The target is a bacterial DUF2750 domain-containing protein.

Target sequence: MLGLKQDSIDQYNRFIEIVKKERLVWGLMSDSGWATAPSNEYEDTIIIPFWSHKAYAQRVATKEWATYKPTSIGFDEFVDSWLKGMNENGNIVGVNWNAHLIGKEIEPKDLAKDLLAK

Starting minibinder: MEEIDLKGLSFKEIIEIFKKLAKELIKEGYSQKEIQEILLKKSKGKGYAIFQTFAEIKEERKKQ

Predicted starting complex, target first:
């Protein structure tokens, strides 16, 4: 079980590194909008998941998300529109979740700090 | 529909504009996908506002 927790930490660090470098973020979008998940930890909280690579998002597009397609968001739009709006509305970010939807959850303001560091 | 002037508006103000437009287009028979494409073209990079617009419309309809 330590490997799964460490893998989530490694995947978060990878997200930060790759997104800062490539200046693209990947989400999953369908005809019905962007993929979301309810939080098990917080009442009435929506988690919006994002990935550092198109292939990571594609691997998660299975089962109930099978009709979703990887869709990119530019870095500036991600920080200035998505993270800012999510912070104002109380949404939480899922980061590089695996195919079992396991991964880091983080407040938008904390993710923005890590993306804008240096 | 022409380009929408969103300069200087808060997210809340932008979402209210988008909700009015989305509701009008829904009445005209447009799908959510079509409306999202229209708003994205007209708003240039306001993807979260479009996402939140449909979340709020869905919530309003659950109250009925």
């Amino acid at each position: 079980m330590l490997g799964l927790k460490q893998d989530s930490i490694d995947q978060y660090n990878r997200f930060i590194e790759i997104v800062k470098k490539e200046r693209l973020v990947w989400g999953l979008m369908s005809d019905s909008g962007w993929a979301t998940a309810p939080s098990n930890e917080y009442e009435d909280t929506i988690i919006i998941p994002f990935w550092s690579h198109k292939a990571y998002a594609q691997r998660v597009a299975t089962k109930e998300w099978a009709t979703y397609k990887p869709t990119s968001i530019g870095f500036d739009e991600f920080v200035d529109s998505w993270l800012k709006g999510m912070n104002e509305n109380g949404n939480i970010v899922g980061v590089n979740w695996n195919a079992h939807l396991i991964g880091k959850e983080i407040e938008p303001k904390d993710l923005a700090k890590d993306l804008l560091a240096k | 529909m022409e380009e929408i002037d969103l300069k200087g508006l808060s997210f809340k103000e932008i979402i209210e504009i988008f909700k009015k437009l989305a509701k009008e287009l829904i009445k005209e028979g447009y799908s959510q996908k079509e409306i999202q494409e229209i708003l994205l073209k007209k708003s240039k990079g306001k993807g979260y506002a479009i996402f939140q617009t449909f979340a709020e419309i869905k919530e309003e309809r659950k109250k009925q």

The structures and effects described here are a structural model's predictions, plausible but not verified by measurement.

The first candidate changes the binder's Gln32 to Lys and Gln36 to Ile, and shows reduced predicted binding compared with the starting design. Gln32 rests against the target's Ser32 and hydrogen-bonds to its backbone, while Gln36, also in the second helix, only grazes the target. The candidate cannot be placed reliably, so losing that bond is just one possible cause. The starting design remains the current lead.

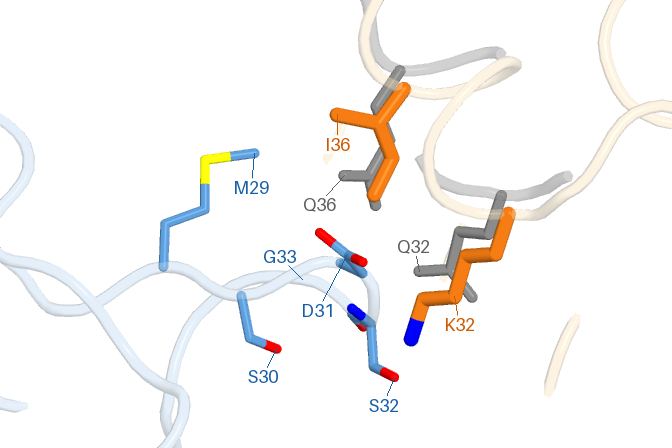
Gln32 to Lys and Gln36 to Ile, overlaid on the earlier pose near target Met29 to Gly33, with old side chains gray, new ones orange and target residues blue. Here and below, any dashes link polar atoms that lie close in one sampled model; the text goes by what most predictions agree on, which may be fewer bonds.

Consider Lys33 to Arg with Tyr48 to Trp, which tends to leave predicted binding alone. Lys33 forms a salt bridge with the target's Asp31. Tyr48, in the third helix, lies against the target's Trp82, Gly85 and Met86 and hydrogen-bonds to Asn91. Keeping a positive charge and an aromatic ring may be enough, though the new pose is uncertain. The lead is unchanged.

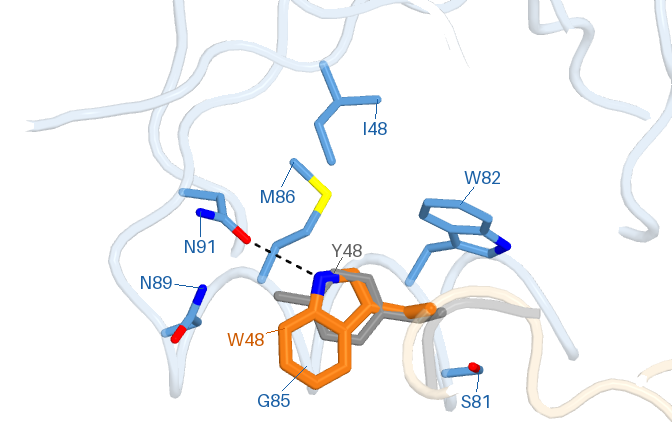
Tyr48 to Trp beside target Trp82, Gly85, Met86 and Asn91.

For Gly47 to Asp with Tyr48 to Phe, the computed outcome is negative for binding. Gly47's backbone hydrogen-bonds to the target's Glu77, so Asp could bring like charges together. Phe lacks the hydroxyl that can reach the target's Asn91. With no dependable pose, either may be responsible.

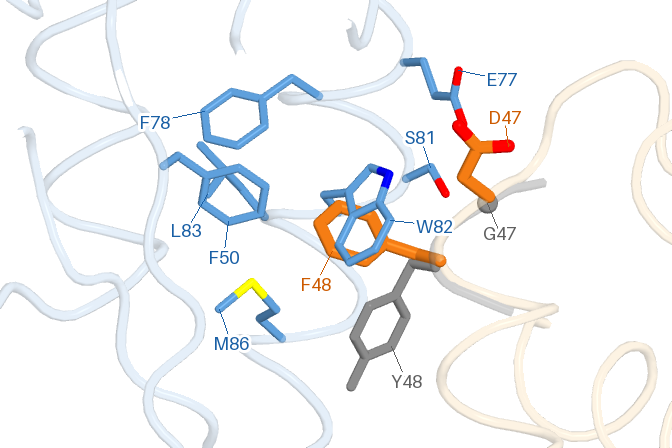
Gly47 to Asp and Tyr48 to Phe, overlaid on the earlier pose near target Glu77, Trp82 and Met86.

Given Gly45 to Asn and Lys46 to Ser, predicted binding rises. Both original residues, in the loop before the third helix, only brush the target's Glu77 and Ser81. Ser46 does the same, but Asn45 and the binder's Tyr48 now make backbone hydrogen bonds to Ser81. The pair may settle the loop into a better shape, and this candidate becomes the current lead.

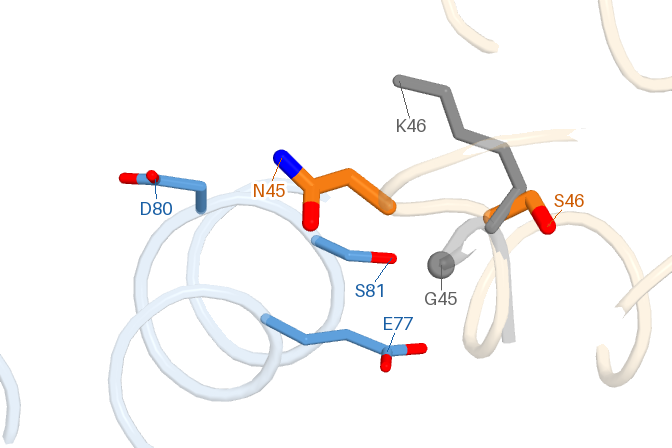
Gly45 to Asn and Lys46 to Ser beside target Glu77, Asp80 and Ser81.

The candidate with Ser46 to Thr and Phe51 to Lys shows sharply reduced predicted binding. Ser46 makes little contact, but Phe51 nestles among the target's Trp34, Thr36, Ile48 and Trp82. No clear pose emerges. Burying a charge in this largely hydrophobic pocket is the likelier problem.

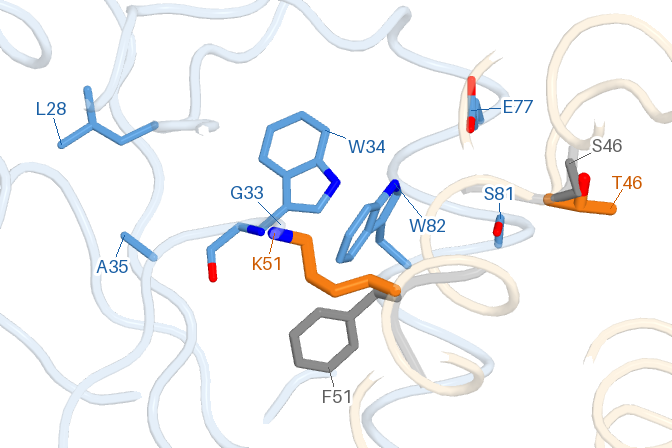
Phe51 to Lys and Ser46 to Thr, overlaid on the earlier pose near target Trp34, Glu77 and Trp82.

Consider Gln32 to Leu with Phe51 to Met, which tends to worsen predicted binding. Leu's side chain cannot hydrogen-bond to the target's Ser32, and Met, though hydrophobic, is more flexible than the ring it replaces. Both are plausible costs, but the placement is too uncertain to tell.

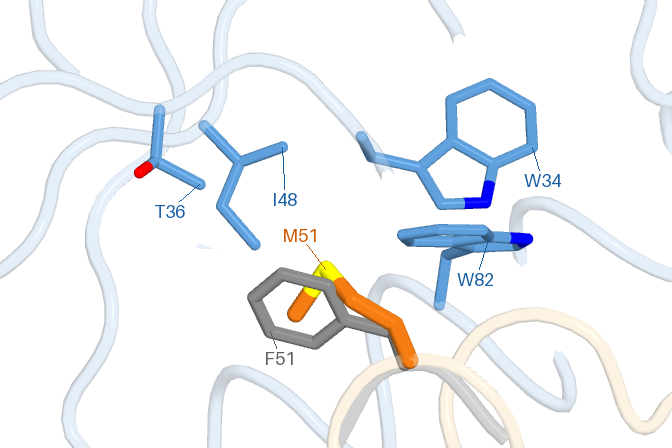
Phe51 to Met among target Trp34, Thr36, Ile48 and Trp82.

For Leu21 to Ile with Gln36 to Ile, the computed outcome is positive for binding. Position 21, in the first helix, has no lasting target contact either way. Where Gln36 only skimmed the surface, Ile36 packs against the target's Met29 and Trp34. The binder's Ile50 also meets Trp34, Asn45 settles against target Glu77, and Tyr48 trades its bond to Ser81 for one to the Gly85 backbone.

Added hydrophobic packing probably helps, although neither change is tested alone. Ile36 also appeared in the first candidate, which casts suspicion on Lys32 there. This is now the current lead.

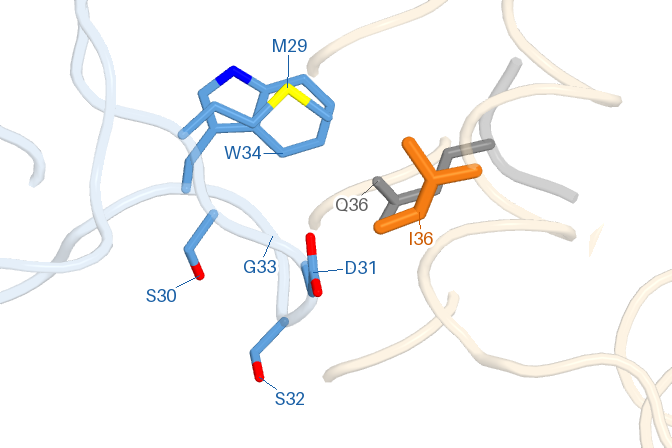
Gln36 to Ile beside target Met29 and Trp34.

Given Phe11 to Trp, Gln32 to Leu and Leu40 to Met, predicted binding drops steeply. Phe11, in the first helix, lies on the target's Ser81, Lys84 and Gly85, where a larger ring may not fit. The side-chain bond to target Ser32 is again given up, while Leu40 had only glanced off Met29. Without a trustworthy pose, the blame cannot be divided.

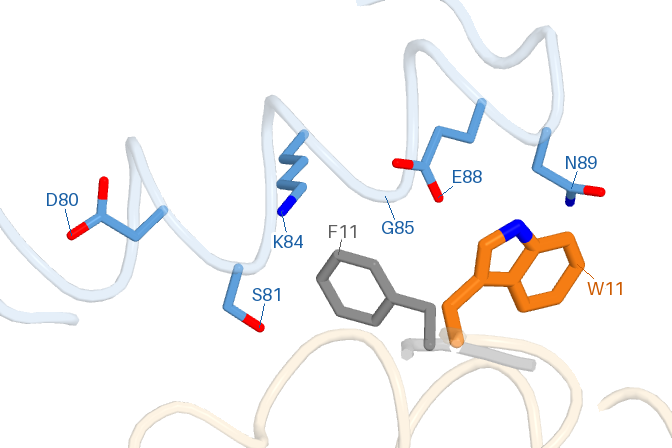
Phe11 to Trp beside target Ser81, Lys84, Gly85 and Glu88.

The candidate with Asn45 to Leu and Gln52 to Ser shows reduced predicted binding. The binder adopts a different pose, in which Leu45 makes a backbone hydrogen bond to the target's Trp34, replacing Asn45's contacts with Glu77 and Ser81. Ser52 loses Gln52's faint contact with target Asn89. Asn45 may help hold the earlier orientation.

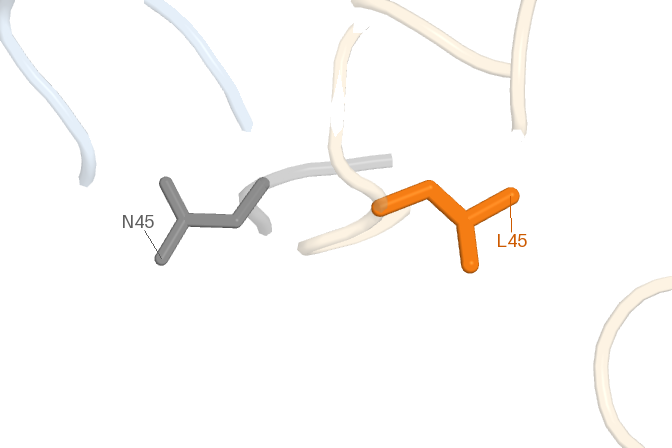
Asn45 to Leu, with the old binder overlaid on the new pose and no target residue near enough to draw.

Consider Ile36 to Asn with Ile50 to Val, which tends to worsen predicted binding greatly. Both isoleucines press on the target's Trp34, and Ile36 also covers Met29. The new pose is unresolved, but making one polar and shortening the other probably leaves this hydrophobic patch poorly covered.

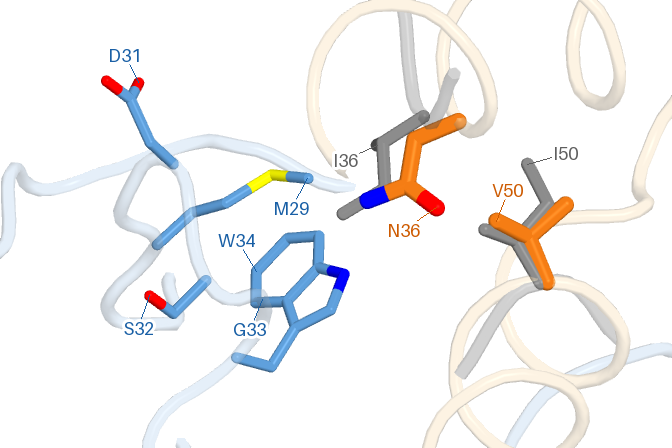
Ile36 to Asn and Ile50 to Val near target Met29 and Trp34.

For Phe11 to Gln, Gly47 to Arg and Phe51 to Val, the computed outcome is strongly negative for binding. Two well-packed rings disappear, and a long side chain arrives where the binder's backbone approaches the target's Glu77. Crowding or an underfilled pocket could be at work, but there is no reliable pose to inspect.

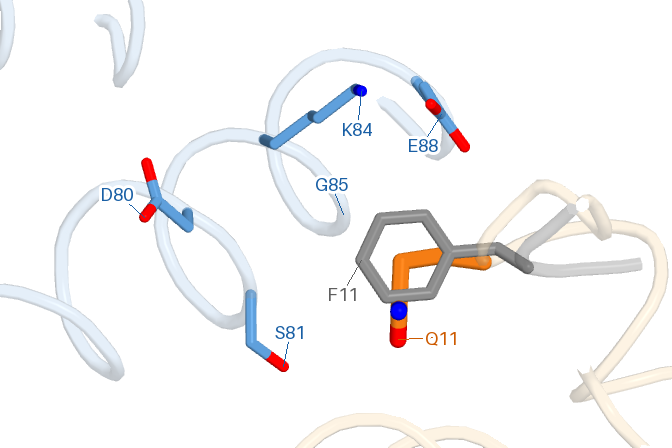
Phe11 to Gln beside target Ser81, Lys84, Gly85 and Glu88.

Given Ile36 to Leu and Phe51 to Val, predicted binding drops a long way. Both positions stay hydrophobic, yet the model cannot settle on a pose. Val may be too short to span the pocket between the target's Trp34 and Trp82, and Leu may fit Met29 differently from Ile.

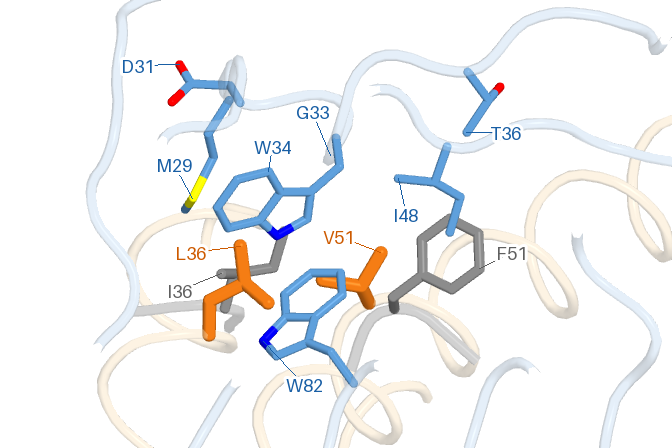
Phe51 to Val and Ile36 to Leu near target Met29, Trp34, Ile48 and Trp82.

The candidate with Ile36 to Arg and Gln52 to Thr shows reduced predicted binding. Arg36 still lies on the target's Met29 and adds a hydrogen bond to the Asp31 backbone, but leaves Trp34. Thr52 grazes target Asn89, as Gln did. The binder's Phe11 also loses its packing on Ser81, Lys84 and Gly85, so the new bond apparently fails to repay the lost contacts.

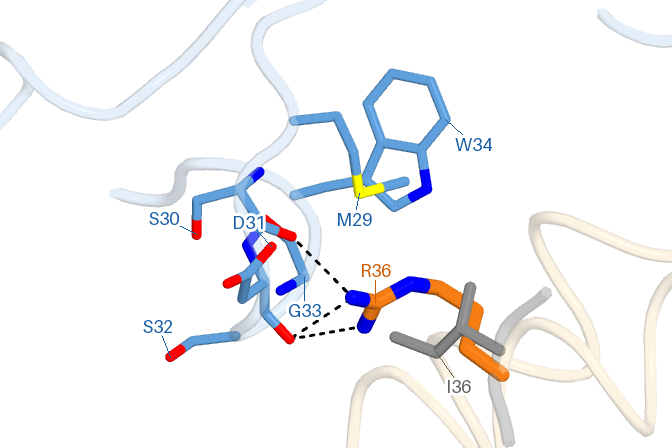
Ile36 to Arg beside target Met29, Asp31 and Trp34.

Consider Glu28 to Lys with Leu40 to Arg, which tends to improve predicted binding. Neither new residue touches the target consistently, and Leu40's slight contact with Met29 goes. The binder's Tyr48 switches its backbone bonding from target Gly85 back to Ser81, and Ile50 leaves Trp34. These contacts do not explain the gain, though extra positive charge might suit the target's acidic residues. The candidate becomes the current lead.

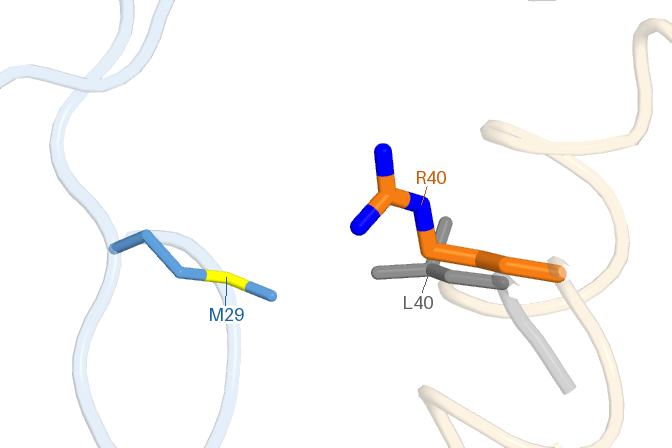
Leu40 to Arg near target Met29.

For Phe51 to Leu with Ala55 to Leu, the computed outcome is negative for binding. Leu51 keeps the target's Trp34, Thr36 and Ile48 but loses Trp82, and Leu55 just reaches target Ile46, which Ala did not. The binder's Tyr48 gains contact with target Ile48 and a bond to Gly85, and Gln52 packs against Asn89. However, the backbone bonds from Gly47 to target Glu77 and from Tyr48 to Ser81 disappear. The losses seem to outweigh the gains, and the lead stands.

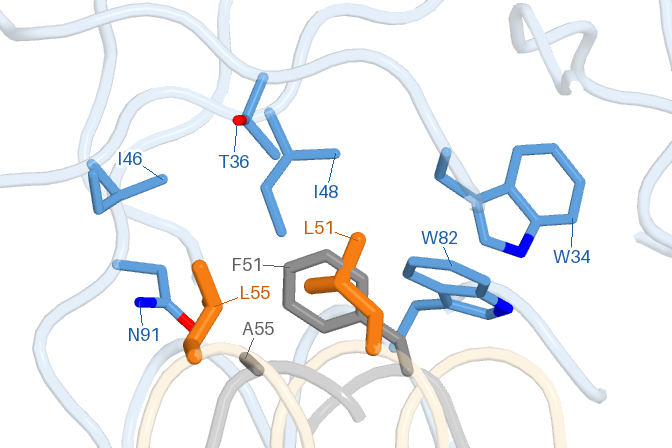
Phe51 to Leu and Ala55 to Leu near target Trp34, Ile46, Ile48 and Trp82.

Given Ala49 to Leu, Phe51 to Leu and Ala55 to Leu, predicted binding rises. Leu51 now reaches the whole pocket, including the target's Trp82, and Leu55 again brushes Ile46. The binder's Tyr48 bonds to target Gly85 and Gln52 packs against Asn89, while Asn45 and Gly47 lose their backbone bonds and Phe11 loses contact with target Glu88.

Only Leu49 separates this candidate from the previous one, so it makes the difference in this setting. Ala49 grazed the target's Ser81, yet Leu49 has no lasting target contact, which suggests an indirect effect on how the third helix sits. All three changes enter the current lead.

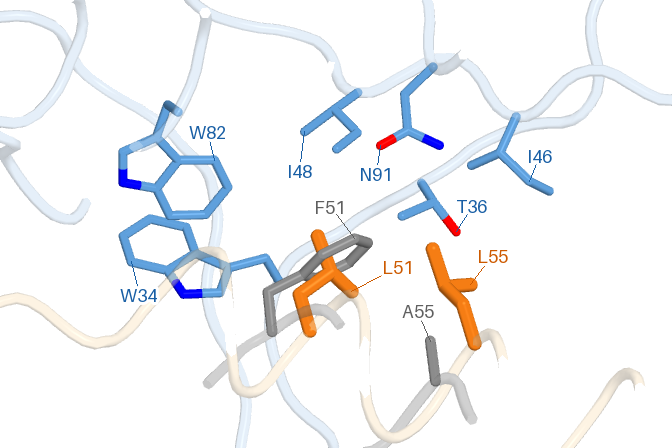
Phe51 to Leu and Ala55 to Leu near target Trp34, Thr36, Ile46, Ile48 and Trp82.

The candidate with Phe11 to Asn, Ile38 to Val and Gly47 to Ser shows essentially unchanged predicted binding. Asn11 exchanges the ring's packing for a hydrogen bond to the target's Glu88. Ser47 packs against target Trp34 and Trp82, which Gly only skimmed, and position 38 stays off the interface. Gains and losses may cancel, and the lead is kept.

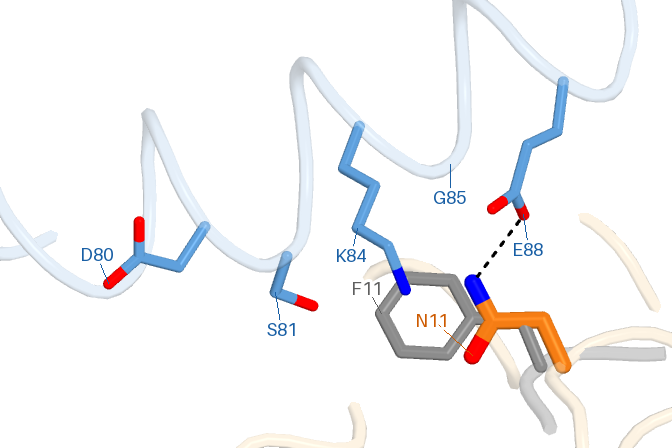
Phe11 to Asn beside target Ser81, Lys84, Gly85 and Glu88.

The best design overall is therefore the one with the three new leucines, which is predicted to bind far better than the start and has a confidently modelled interface. It carries Ile21, Lys28, Ile36, Arg40, Asn45, Ser46, Leu49, Leu51 and Leu55.

Final sequence: MEEIDLKGLSFKEIIEIFKKIAKELIKKGYSQKEIIEILRKKSKNSGYLILQTFLEIKEERKKQ

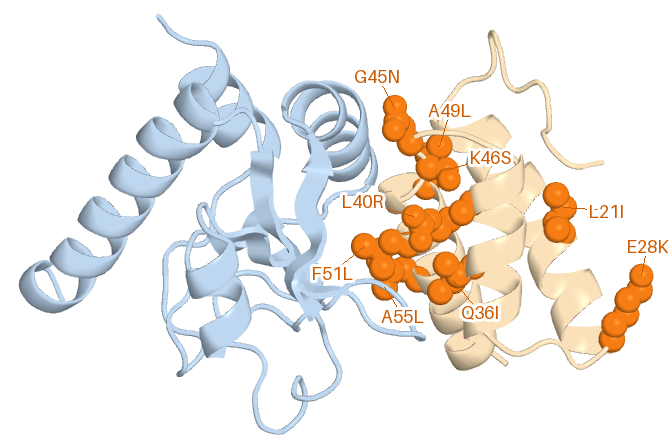
The final complex, with the target pale blue, the binder pale orange and side chains that differ from the start as orange spheres.

The predictions favor an interface centred on the binder's third helix. Position 51 needs a hydrophobic side chain that fills the pocket of target Trp34, Thr36, Ile48 and Trp82: Phe, or Leu when accompanied by Leu49 and Leu55. Position 48 suits Tyr, whose ring covers target Trp82, Gly85 and Met86 while it hydrogen-bonds to Gly85, Asn89 and Asn91.

Around this centre, they favor the binder's Gln32 bonding to target Ser32, Lys33 pairing with Asp31, Asn45 against Glu77 and Gln52 against Asn89. Phe11 suits the surface at target Gly85, though Asn is tolerated alongside Ser47 and Val38. Position 47 does best small and uncharged. Ile is preferred at position 36, although it is not among the final design's main contacts.

The predictions argue against Lys, Val or Met at binder position 51, charged residues at 47, Trp or Gln at 11, and replacing Gln32, Ile36 or Asn45. Each of these was tried alongside other changes, so the evidence is firmest where several candidates agree.